Client: The target is a PqqD family protein from an unclassified Emticicia.

Target sequence: MNQKLNTTEIIIRKKENIESNILGDELVIMNVETGKYITLNNIATVIWEKLEQPTTAENLIQHLISRFDVNEDQCARETYAFLEKLKEQGLIS

Starting nanobody, numbered sequentially: QVQLVESGGGLVQAGGSLRLSCAASERSSSIAGMGWFRQAPGKEREFVAAISWQVTDTDYADSVKGRFTISRDNNKNTISLQMNSLKPEDTAVYYCAAGRGFLPSPREDDYVHWGQGTQVTVSS

Predicted structure:
Amino acid sequence: MNQKLNTTEIIIRKKENIESNILGDELVIMNVETGKYITLNNIATVIWEKLEQPTTAENLIQHLISRFDVNEDQCARETYAFLEKLKEQGLIS
Amino acid sequence: QVQLVESGGGLVQAGGSLRLSCAASERSSSIAGMGWFRQAPGKEREFVAAISWQVTDTDYADSVKGRFTISRDNNKNTISLQMNSLKPEDTAVYYCAAGRGFLPSPREDDYVHWGQGTQVTVSS
């Protein structure tokens, strides 16, 4: 799918061919099919864990705003950018 | 209150190198990334480079890509900017900034703590 994510579109985390490991305080996630990986910490790890169940960008953003002391506009912008990065690496759909 | 202290500025000939450092006075839960901005005389302050340790990623202004490298000390709230192949156009006061975002950001408004700046002068 080559479309941009919107606020209500359901986001599904890839379940197969993903390897993950915790290294210190960081979560390392690899797409086994492509060999690409991403390293996550703190808030990014919270997003990844929240994606264990299908959800929307809107729900993710509200969760982060309710849980962390974050600027709402910045949080929304960065959540979309992060989700696009995960999509580019084949980690969500 | 987080205080940022820049160091490493100075005078260098064109084609030379400098390494800037920025240390945060204390760890803060509100800091998730840091970056460098610069301001030349009579110009607006502009983005140079940023790094986030939430998504372990970097971003650079087009004018410095391939010449500058931002890095973080894994055990400290310290970042560095390695500046190679310096040009007279790189002459500016360089400011360290820290913010709450989890991705590297080129936007000044995303940064809440700022250093006092360090002068970099590149002679032709």

Consultant: All structures and effects here come from comparing predicted complexes, and none is measured.

Client: What does Phe102Met + Leu103Ser + Asp110Tyr do to the nanobody's CDR3?

Consultant: Phe102 lies against target Ile43, Ile47, Glu78 and Phe82, and Leu103 against target Glu78, Ala81 and Phe82. Asp110 forms a salt bridge with target Arg77. The round is predicted to be strongly deleterious, leaving no reliable pose. Losing hydrophobic cover and a charge pair together is a plausible cause.

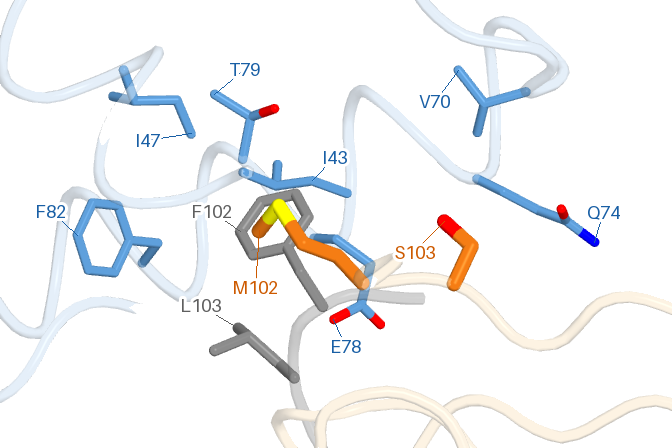
Phe102Met and Leu103Ser near target Ile43, Ile47, Glu78 and Phe82, with old side chains gray, new ones orange and target residues blue. In every panel, a dashed line is a polar contact in that particular model; the description keeps to bonds found in a majority of the models.

Client: And Gln54Ile + Phe102Ile + Ser105Phe?

Consultant: Gln54, in CDR2, hydrogen-bonds to the backbone of target Asn41 and Ile43. Phe102 covers the hydrophobic patch around target Ile47, while Ser105 grazes target Glu78. The modelled interface deteriorates, and its geometry becomes uncertain. Isoleucine cannot make side-chain hydrogen bonds at 54, and may fit poorly at 102.

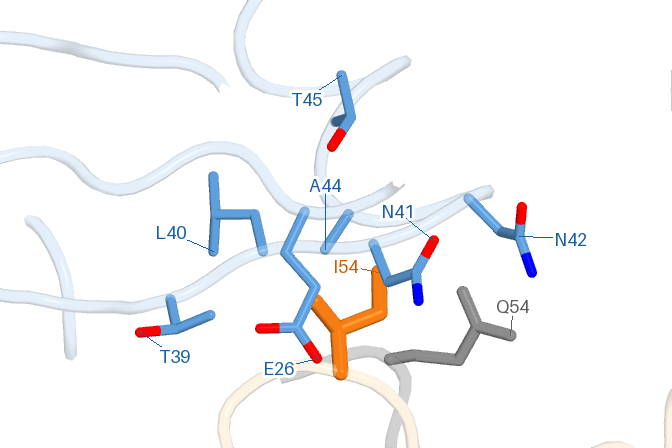
Gln54Ile, overlaid on the earlier pose, near target Asn41, Asn42 and Ala44.

Client: What about Thr56Val + Ser105Ala + Asp110Glu?

Consultant: Thr56 rests on target Thr39, Ser105 skims target Glu78, and Asp110 pairs with target Arg77. The modelled interface deteriorates sharply, with no dependable placement. Conservative as these mutations look, they remove hydroxyls and lengthen an acid already near target Glu78, any of which might matter.

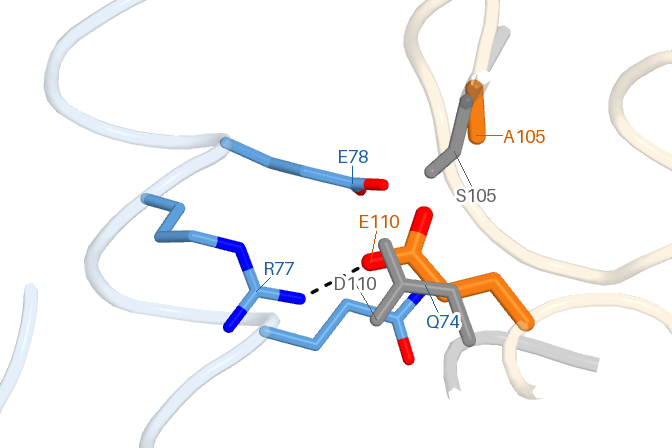
Asp110Glu and Ser105Ala with target Gln74, Arg77 and Glu78.

Client: How does Gln54Asp + Thr56Ser + Thr58Ser fare?

Consultant: Gln54 sits along target Asn41 to Ile43, Thr56 touches target Thr39, and Thr58 has no stable partner. This round is predicted to be beneficial and becomes the running best. Asp54 keeps the backbone bond to target Asn41 and hydrogen-bonds to target Asn42, though the bond to Ile43 goes. Ser56 gains hydrogen bonds to the backbone of target Thr39, and Ser58 stays unengaged. Smaller polar side chains may let CDR2 settle against the target's strand, but individual credit is unclear.

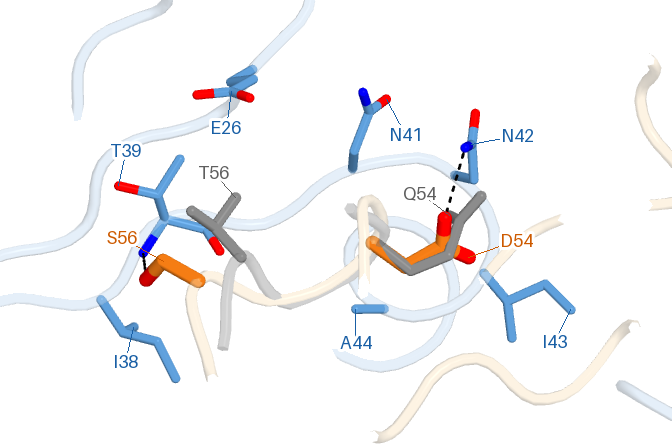
Gln54Asp and Thr56Ser beside target Thr39, Asn41 and Asn42.

Client: From there, what about Gly101Ser + Phe102Trp + Leu103Asn?

Consultant: Gly101 brushes target Gln74 and Glu78, while Phe102 and Leu103 share target Glu78 and Phe82. The predicted effect is strongly deleterious, and the nanobody finds no clear position. Tryptophan may be too large for the patch, and asparagine too polar.

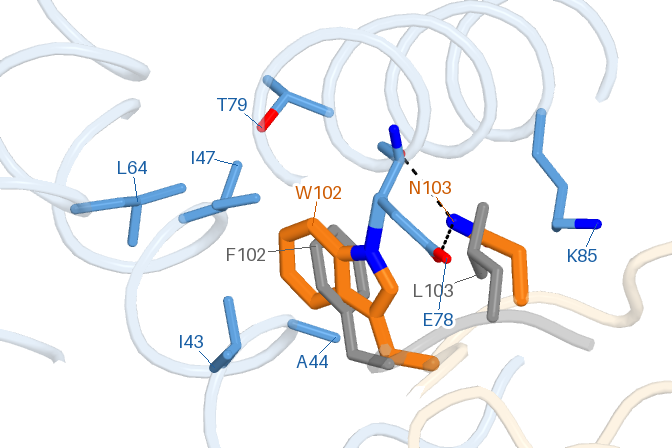
Phe102Trp and Leu103Asn near target Ile43, Ile47 and Glu78.

Client: What happens with Val55Ser + Ser56His + Asp57Leu in CDR2?

Consultant: Val55 contacts target Ile38 and Phe82, Ser56 bonds to target Thr39, and Asp57 pairs with target Lys85. The modelled interface deteriorates badly, with no trustworthy pose. Serine offers little hydrophobic surface, histidine may crowd the strand, and leucine cannot form a salt bridge.

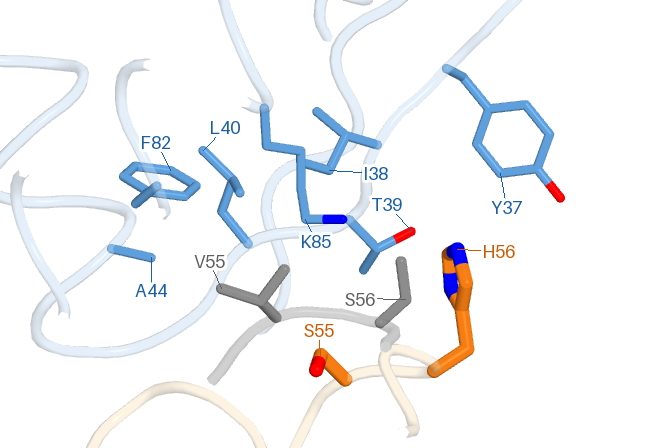
Val55Ser and Ser56His, overlaid on the earlier pose, near target Ile38, Thr39 and Phe82.

Client: And Ser56Leu + Leu103Arg + Arg107Gln?

Consultant: Ser56 holds the backbone of target Thr39, Leu103 covers target Ala81 and Phe82, and Arg107 lies against the like-charged target Arg77. This is predicted to be highly deleterious, and the arrangement is unresolved. Any relief of repulsion at 107 is probably outweighed by bulk at 56 or charge at 103.

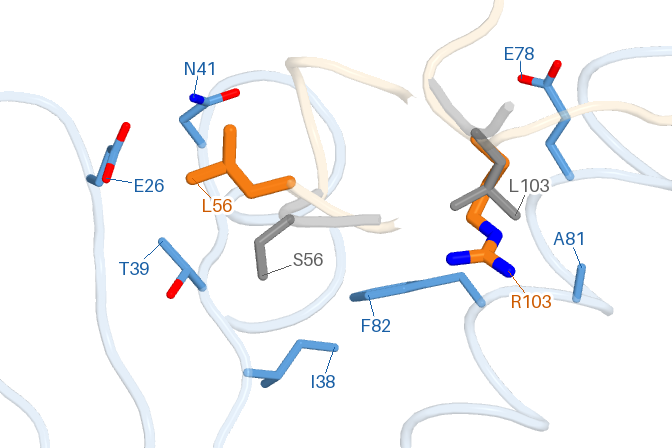
Leu103Arg and Ser56Leu with target Thr39, Glu78, Ala81 and Phe82.

Client: What does Arg100Met + Phe102Leu + Asp110Ser give?

Consultant: Arg100 and Asp110 form salt bridges with target Asp69 and Arg77 respectively, and Phe102 occupies the hydrophobic patch. The modelled interface deteriorates, though a pose survives. Met100 lies against target Ile43, Val70, Cys75 and Glu78. Leu102 keeps the phenylalanine's partners and adds target Ala44, while Ser110 makes a backbone hydrogen bond to target Gln74.

In CDR2, Asp54 gains bonds to the backbone of target Ile43 and Ala44, but Ser56 loses its bonds to target Thr39 and Val55 leaves target Ile38. The new contacts apparently cannot repay the lost salt bridges and strand pairing.

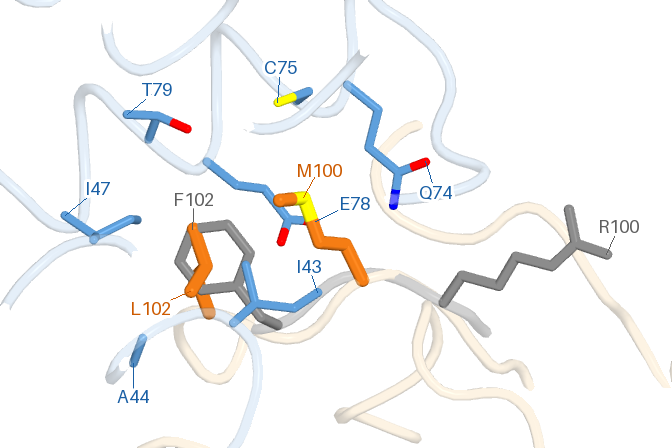
Phe102Leu and Arg100Met among target Ile43, Ala44, Ile47, Cys75 and Glu78.

Client: How about Trp53Leu + Arg107Asn + Val112Asp?

Consultant: Trp53 only grazes target Asn41, Arg107 sits against target Arg77, and Val112 has no lasting contact. The modelled interface improves greatly, so this is the new running best. Leu53 still just brushes target Asn41, and neither Asn107 nor Asp112 engages the target steadily. Elsewhere, Arg100 now nestles against target Asp69, and Leu103 gains a backbone hydrogen bond to target Glu78. Removing repulsion between the arginines may help CDR3 settle, although that mutation is not isolated.

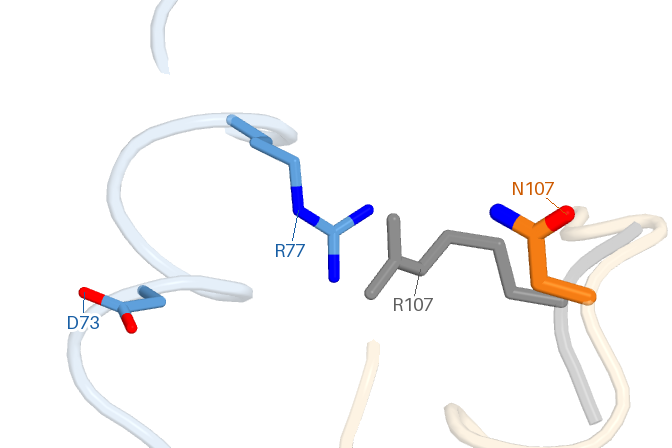
Arg107Asn near target Asp73 and Arg77.

Client: Building on that, what about Ser30Tyr + Val55Thr + Gly101Ala?

Consultant: Ser30, in CDR1, touches target Asp69. Val55 sits among target Ile38, Leu40 and Phe82, and Gly101 skims target Gln74 and Glu78. The round is predicted to be strongly deleterious, without a convincing pose. Threonine resembles valine in shape but brings a hydroxyl into hydrophobic surroundings, and the other mutations may add crowding.

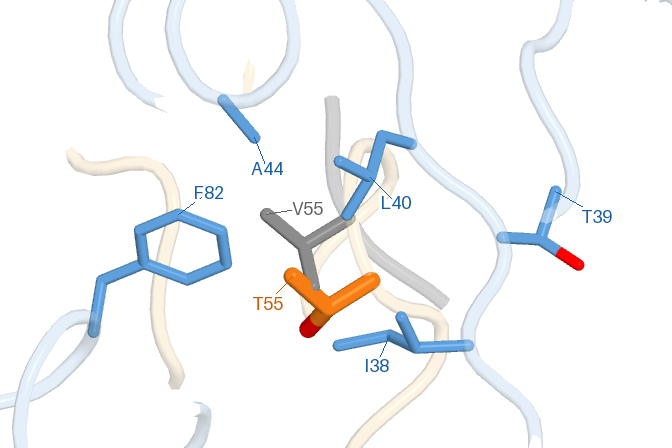
Val55Thr beside target Ile38, Leu40 and Phe82.

Client: And Val55Phe + Ser56Thr + Asp110Asn?

Consultant: Val55 meets target Ile38, Leu40 and Phe82, Ser56 bonds to target Thr39, and Asp110 pairs with target Arg77. The modelled interface deteriorates steeply, leaving the placement in doubt. Phenylalanine may overfill the valine's space, and asparagine gives up the salt bridge.

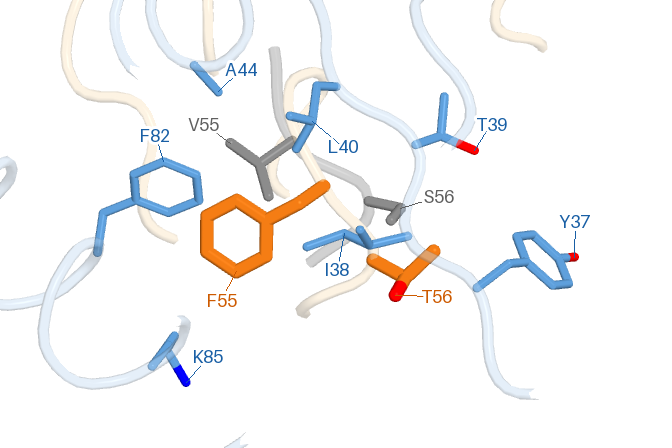
Val55Phe and Ser56Thr near target Ile38, Thr39, Leu40 and Phe82.

Client: What follows from Leu53Asp + Arg100Lys + Leu103Val?

Consultant: Leu53 brushes target Asn41. Arg100 pairs with target Asp69 and lies along target Val70 and Asn71, while Leu103 spans target Glu78, Ala81 and Phe82. The prediction is strongly deleterious, although the complex keeps a defined pose.

Asp53 remains marginal, and Lys100 retains only the salt bridge. Val103 touches just target Glu78, without the backbone bond. Asp54 gains a bond to the backbone of target Ile43, but Val55 loses target Leu40. Keeping charge or hydrophobicity seems insufficient when the side chain covers less of the target.

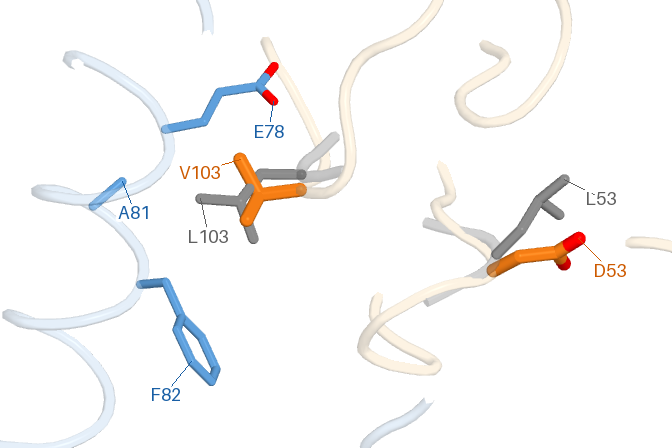
Leu103Val and Leu53Asp, shown with target Glu78, Ala81 and Phe82.

Client: What about Asp54Leu + Val55Ala + Gly101Ile?

Consultant: Asp54 hydrogen-bonds to target Asn41 and Asn42, Val55 reaches target Ile38, Leu40 and Phe82, and Gly101 lies by target Glu78. The modelled interface deteriorates severely, and no clear pose emerges. Leucine cannot make the side-chain bond, alanine probably leaves a gap, and isoleucine may distort CDR3.

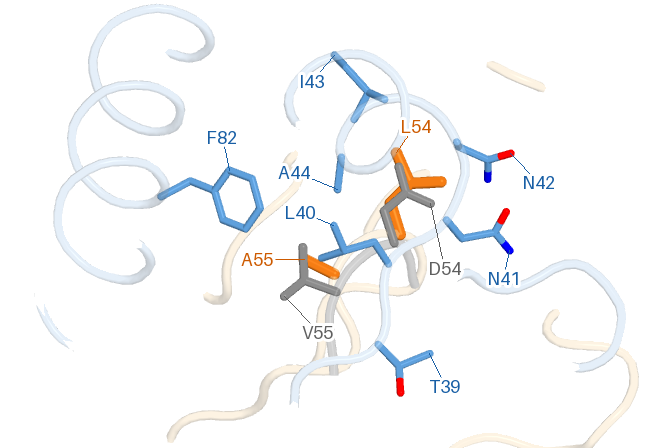
Asp54Leu and Val55Ala, overlaid on the earlier pose, near target Leu40, Asn41, Asn42 and Phe82.

Client: And Ser56Ile + Phe102Thr + Leu103Val?

Consultant: Ser56 bonds to target Thr39, while Phe102 and Leu103 cover the surface around target Phe82 and bond through their backbones to target Glu78. This is predicted to be very deleterious, with no settled orientation. The shorter, branched CDR3 side chains probably leave that surface poorly covered.

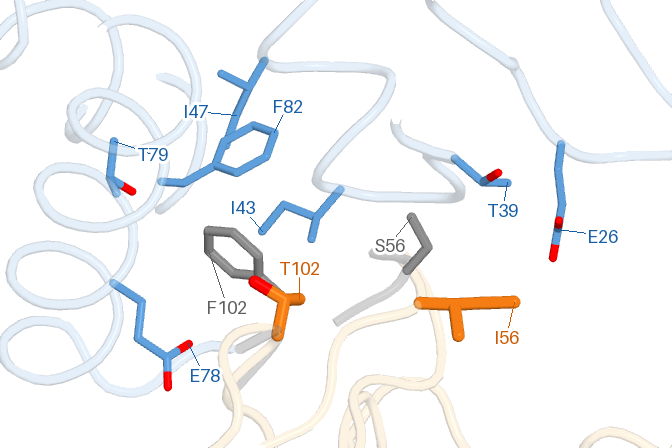
Ser56Ile and Phe102Thr, overlaid on the earlier pose, near target Thr39, Ile43, Ile47 and Phe82.

Client: How does Val55Phe + Gly101His + Leu103Glu compare?

Consultant: Val55 and Leu103 both touch target Phe82, and Gly101 and Leu103 border target Glu78. The modelled interface deteriorates heavily, with no credible pose. The new rings may lack room, and Glu103 would place an acid beside target Glu78.

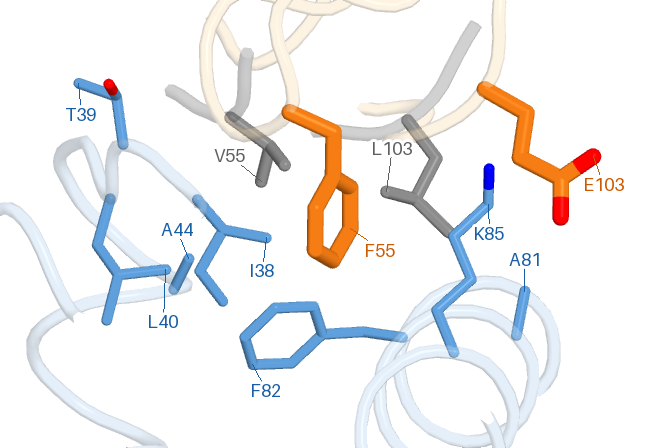
Val55Phe and Leu103Glu near target Ile38, Leu40, Ala81 and Phe82.

Client: What about Ser56Thr + Phe102Leu + Asp110Glu?

Consultant: Ser56 pairs with target Thr39, Phe102 contacts target Ile43, Ile47 and Phe82, and Asp110 bridges to target Arg77. The predicted effect is strongly deleterious, and the pose is unreliable. Thr56 and Leu102 have each appeared in a defined complex, whereas Glu110 was in another round that lost its pose. That casts suspicion on the longer acid, without proving it responsible.

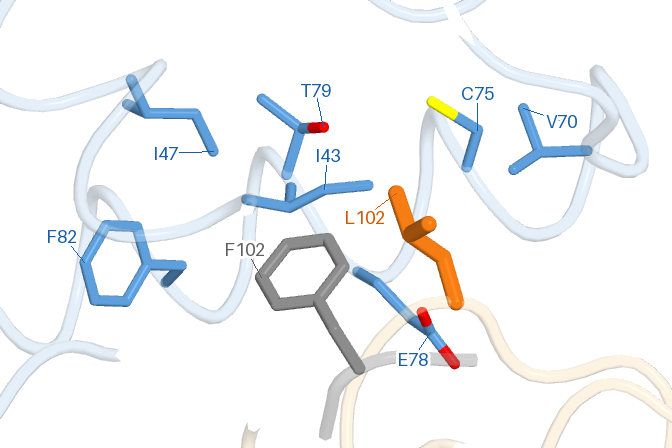
Phe102Leu among target Ile43, Ile47, Glu78 and Phe82.

Client: And Ser30Pro + Leu53Val + Leu103Phe?

Consultant: Ser30 touches target Asp69, Leu53 skims target Asn41, and Leu103 rests on target Glu78, Ala81 and Phe82. The modelled interface deteriorates drastically, and the nanobody cannot be placed with confidence. Proline may reshape CDR1, or phenylalanine may be too bulky at 103.

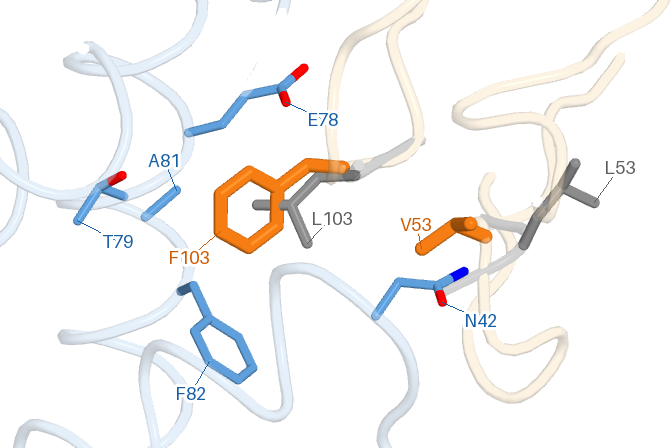
Leu103Phe and Leu53Val, overlaid on the earlier pose, with target Asn42, Glu78, Ala81 and Phe82.

Client: What does Val55Asn + Phe102Tyr + Asp110Leu do?

Consultant: Val55 and Phe102 meet the hydrophobic surface around target Phe82, and Asp110 touches target Gln74 and pairs with target Arg77. The round is predicted to be strongly deleterious, with no dependable pose. It puts polar groups into hydrophobic sites and removes a salt bridge, which together could explain the loss.

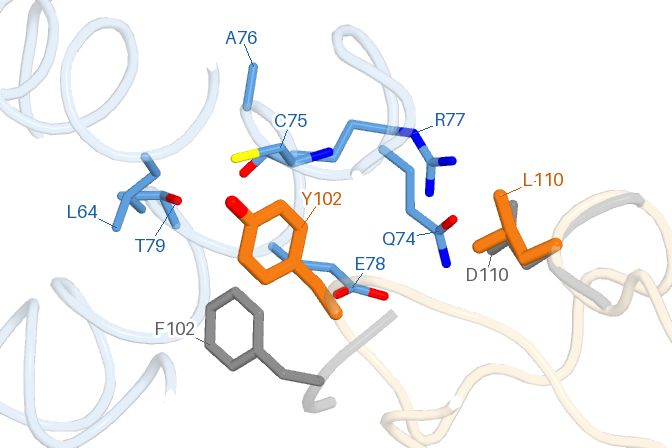
Phe102Tyr and Asp110Leu, overlaid on the earlier pose, near target Gln74, Arg77, Glu78 and Thr79.

Client: Which design comes out best overall?

Consultant: The one carrying Trp53Leu + Gln54Asp + Thr56Ser + Thr58Ser + Arg107Asn + Val112Asp. Its modelled interface is far better than the starting one, though predicted with only moderate confidence.

Final sequence: QVQLVESGGGLVQAGGSLRLSCAASERSSSIAGMGWFRQAPGKEREFVAAISLDVSDSDYADSVKGRFTISRDNNKNTISLQMNSLKPEDTAVYYCAAGRGFLPSPNEDDYDHWGQGTQVTVSS

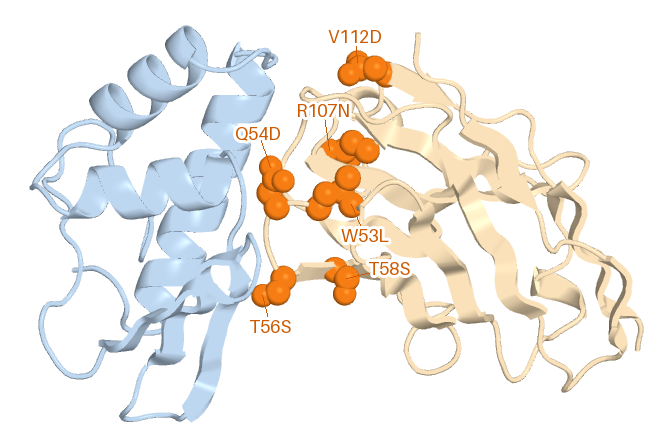
The final complex, with the target pale blue, the binder pale orange and side chains that differ from the start as orange spheres.

Client: So what does this target want from a binder?

Consultant: The predictions favor well-fitted hydrophobic side chains around target Phe82: Val55 toward target Ile38 and Leu40, Phe102 toward target Ile43 and Ile47, and Leu103 toward target Ala81. The backbones of Phe102 and Leu103 also bond to target Glu78. Alongside, they favor small polar CDR2 residues, with Asp54 bonding to target Asn41 and Asn42, and Ser56 to target Thr39.

Complementary charges surround this core. Binder Asp57, Arg100 and Asp110 pair with target Lys85, Asp69 and Arg77 respectively, and the binder's framework Arg72 with target Glu26.

The predictions argue against polar or resized side chains in the hydrophobic core, bulk at 56, replacing Gly101, giving up salt bridges, and a positive charge at 107 beside target Arg77. Because every round combines mutations, each preference for a single position remains an inference.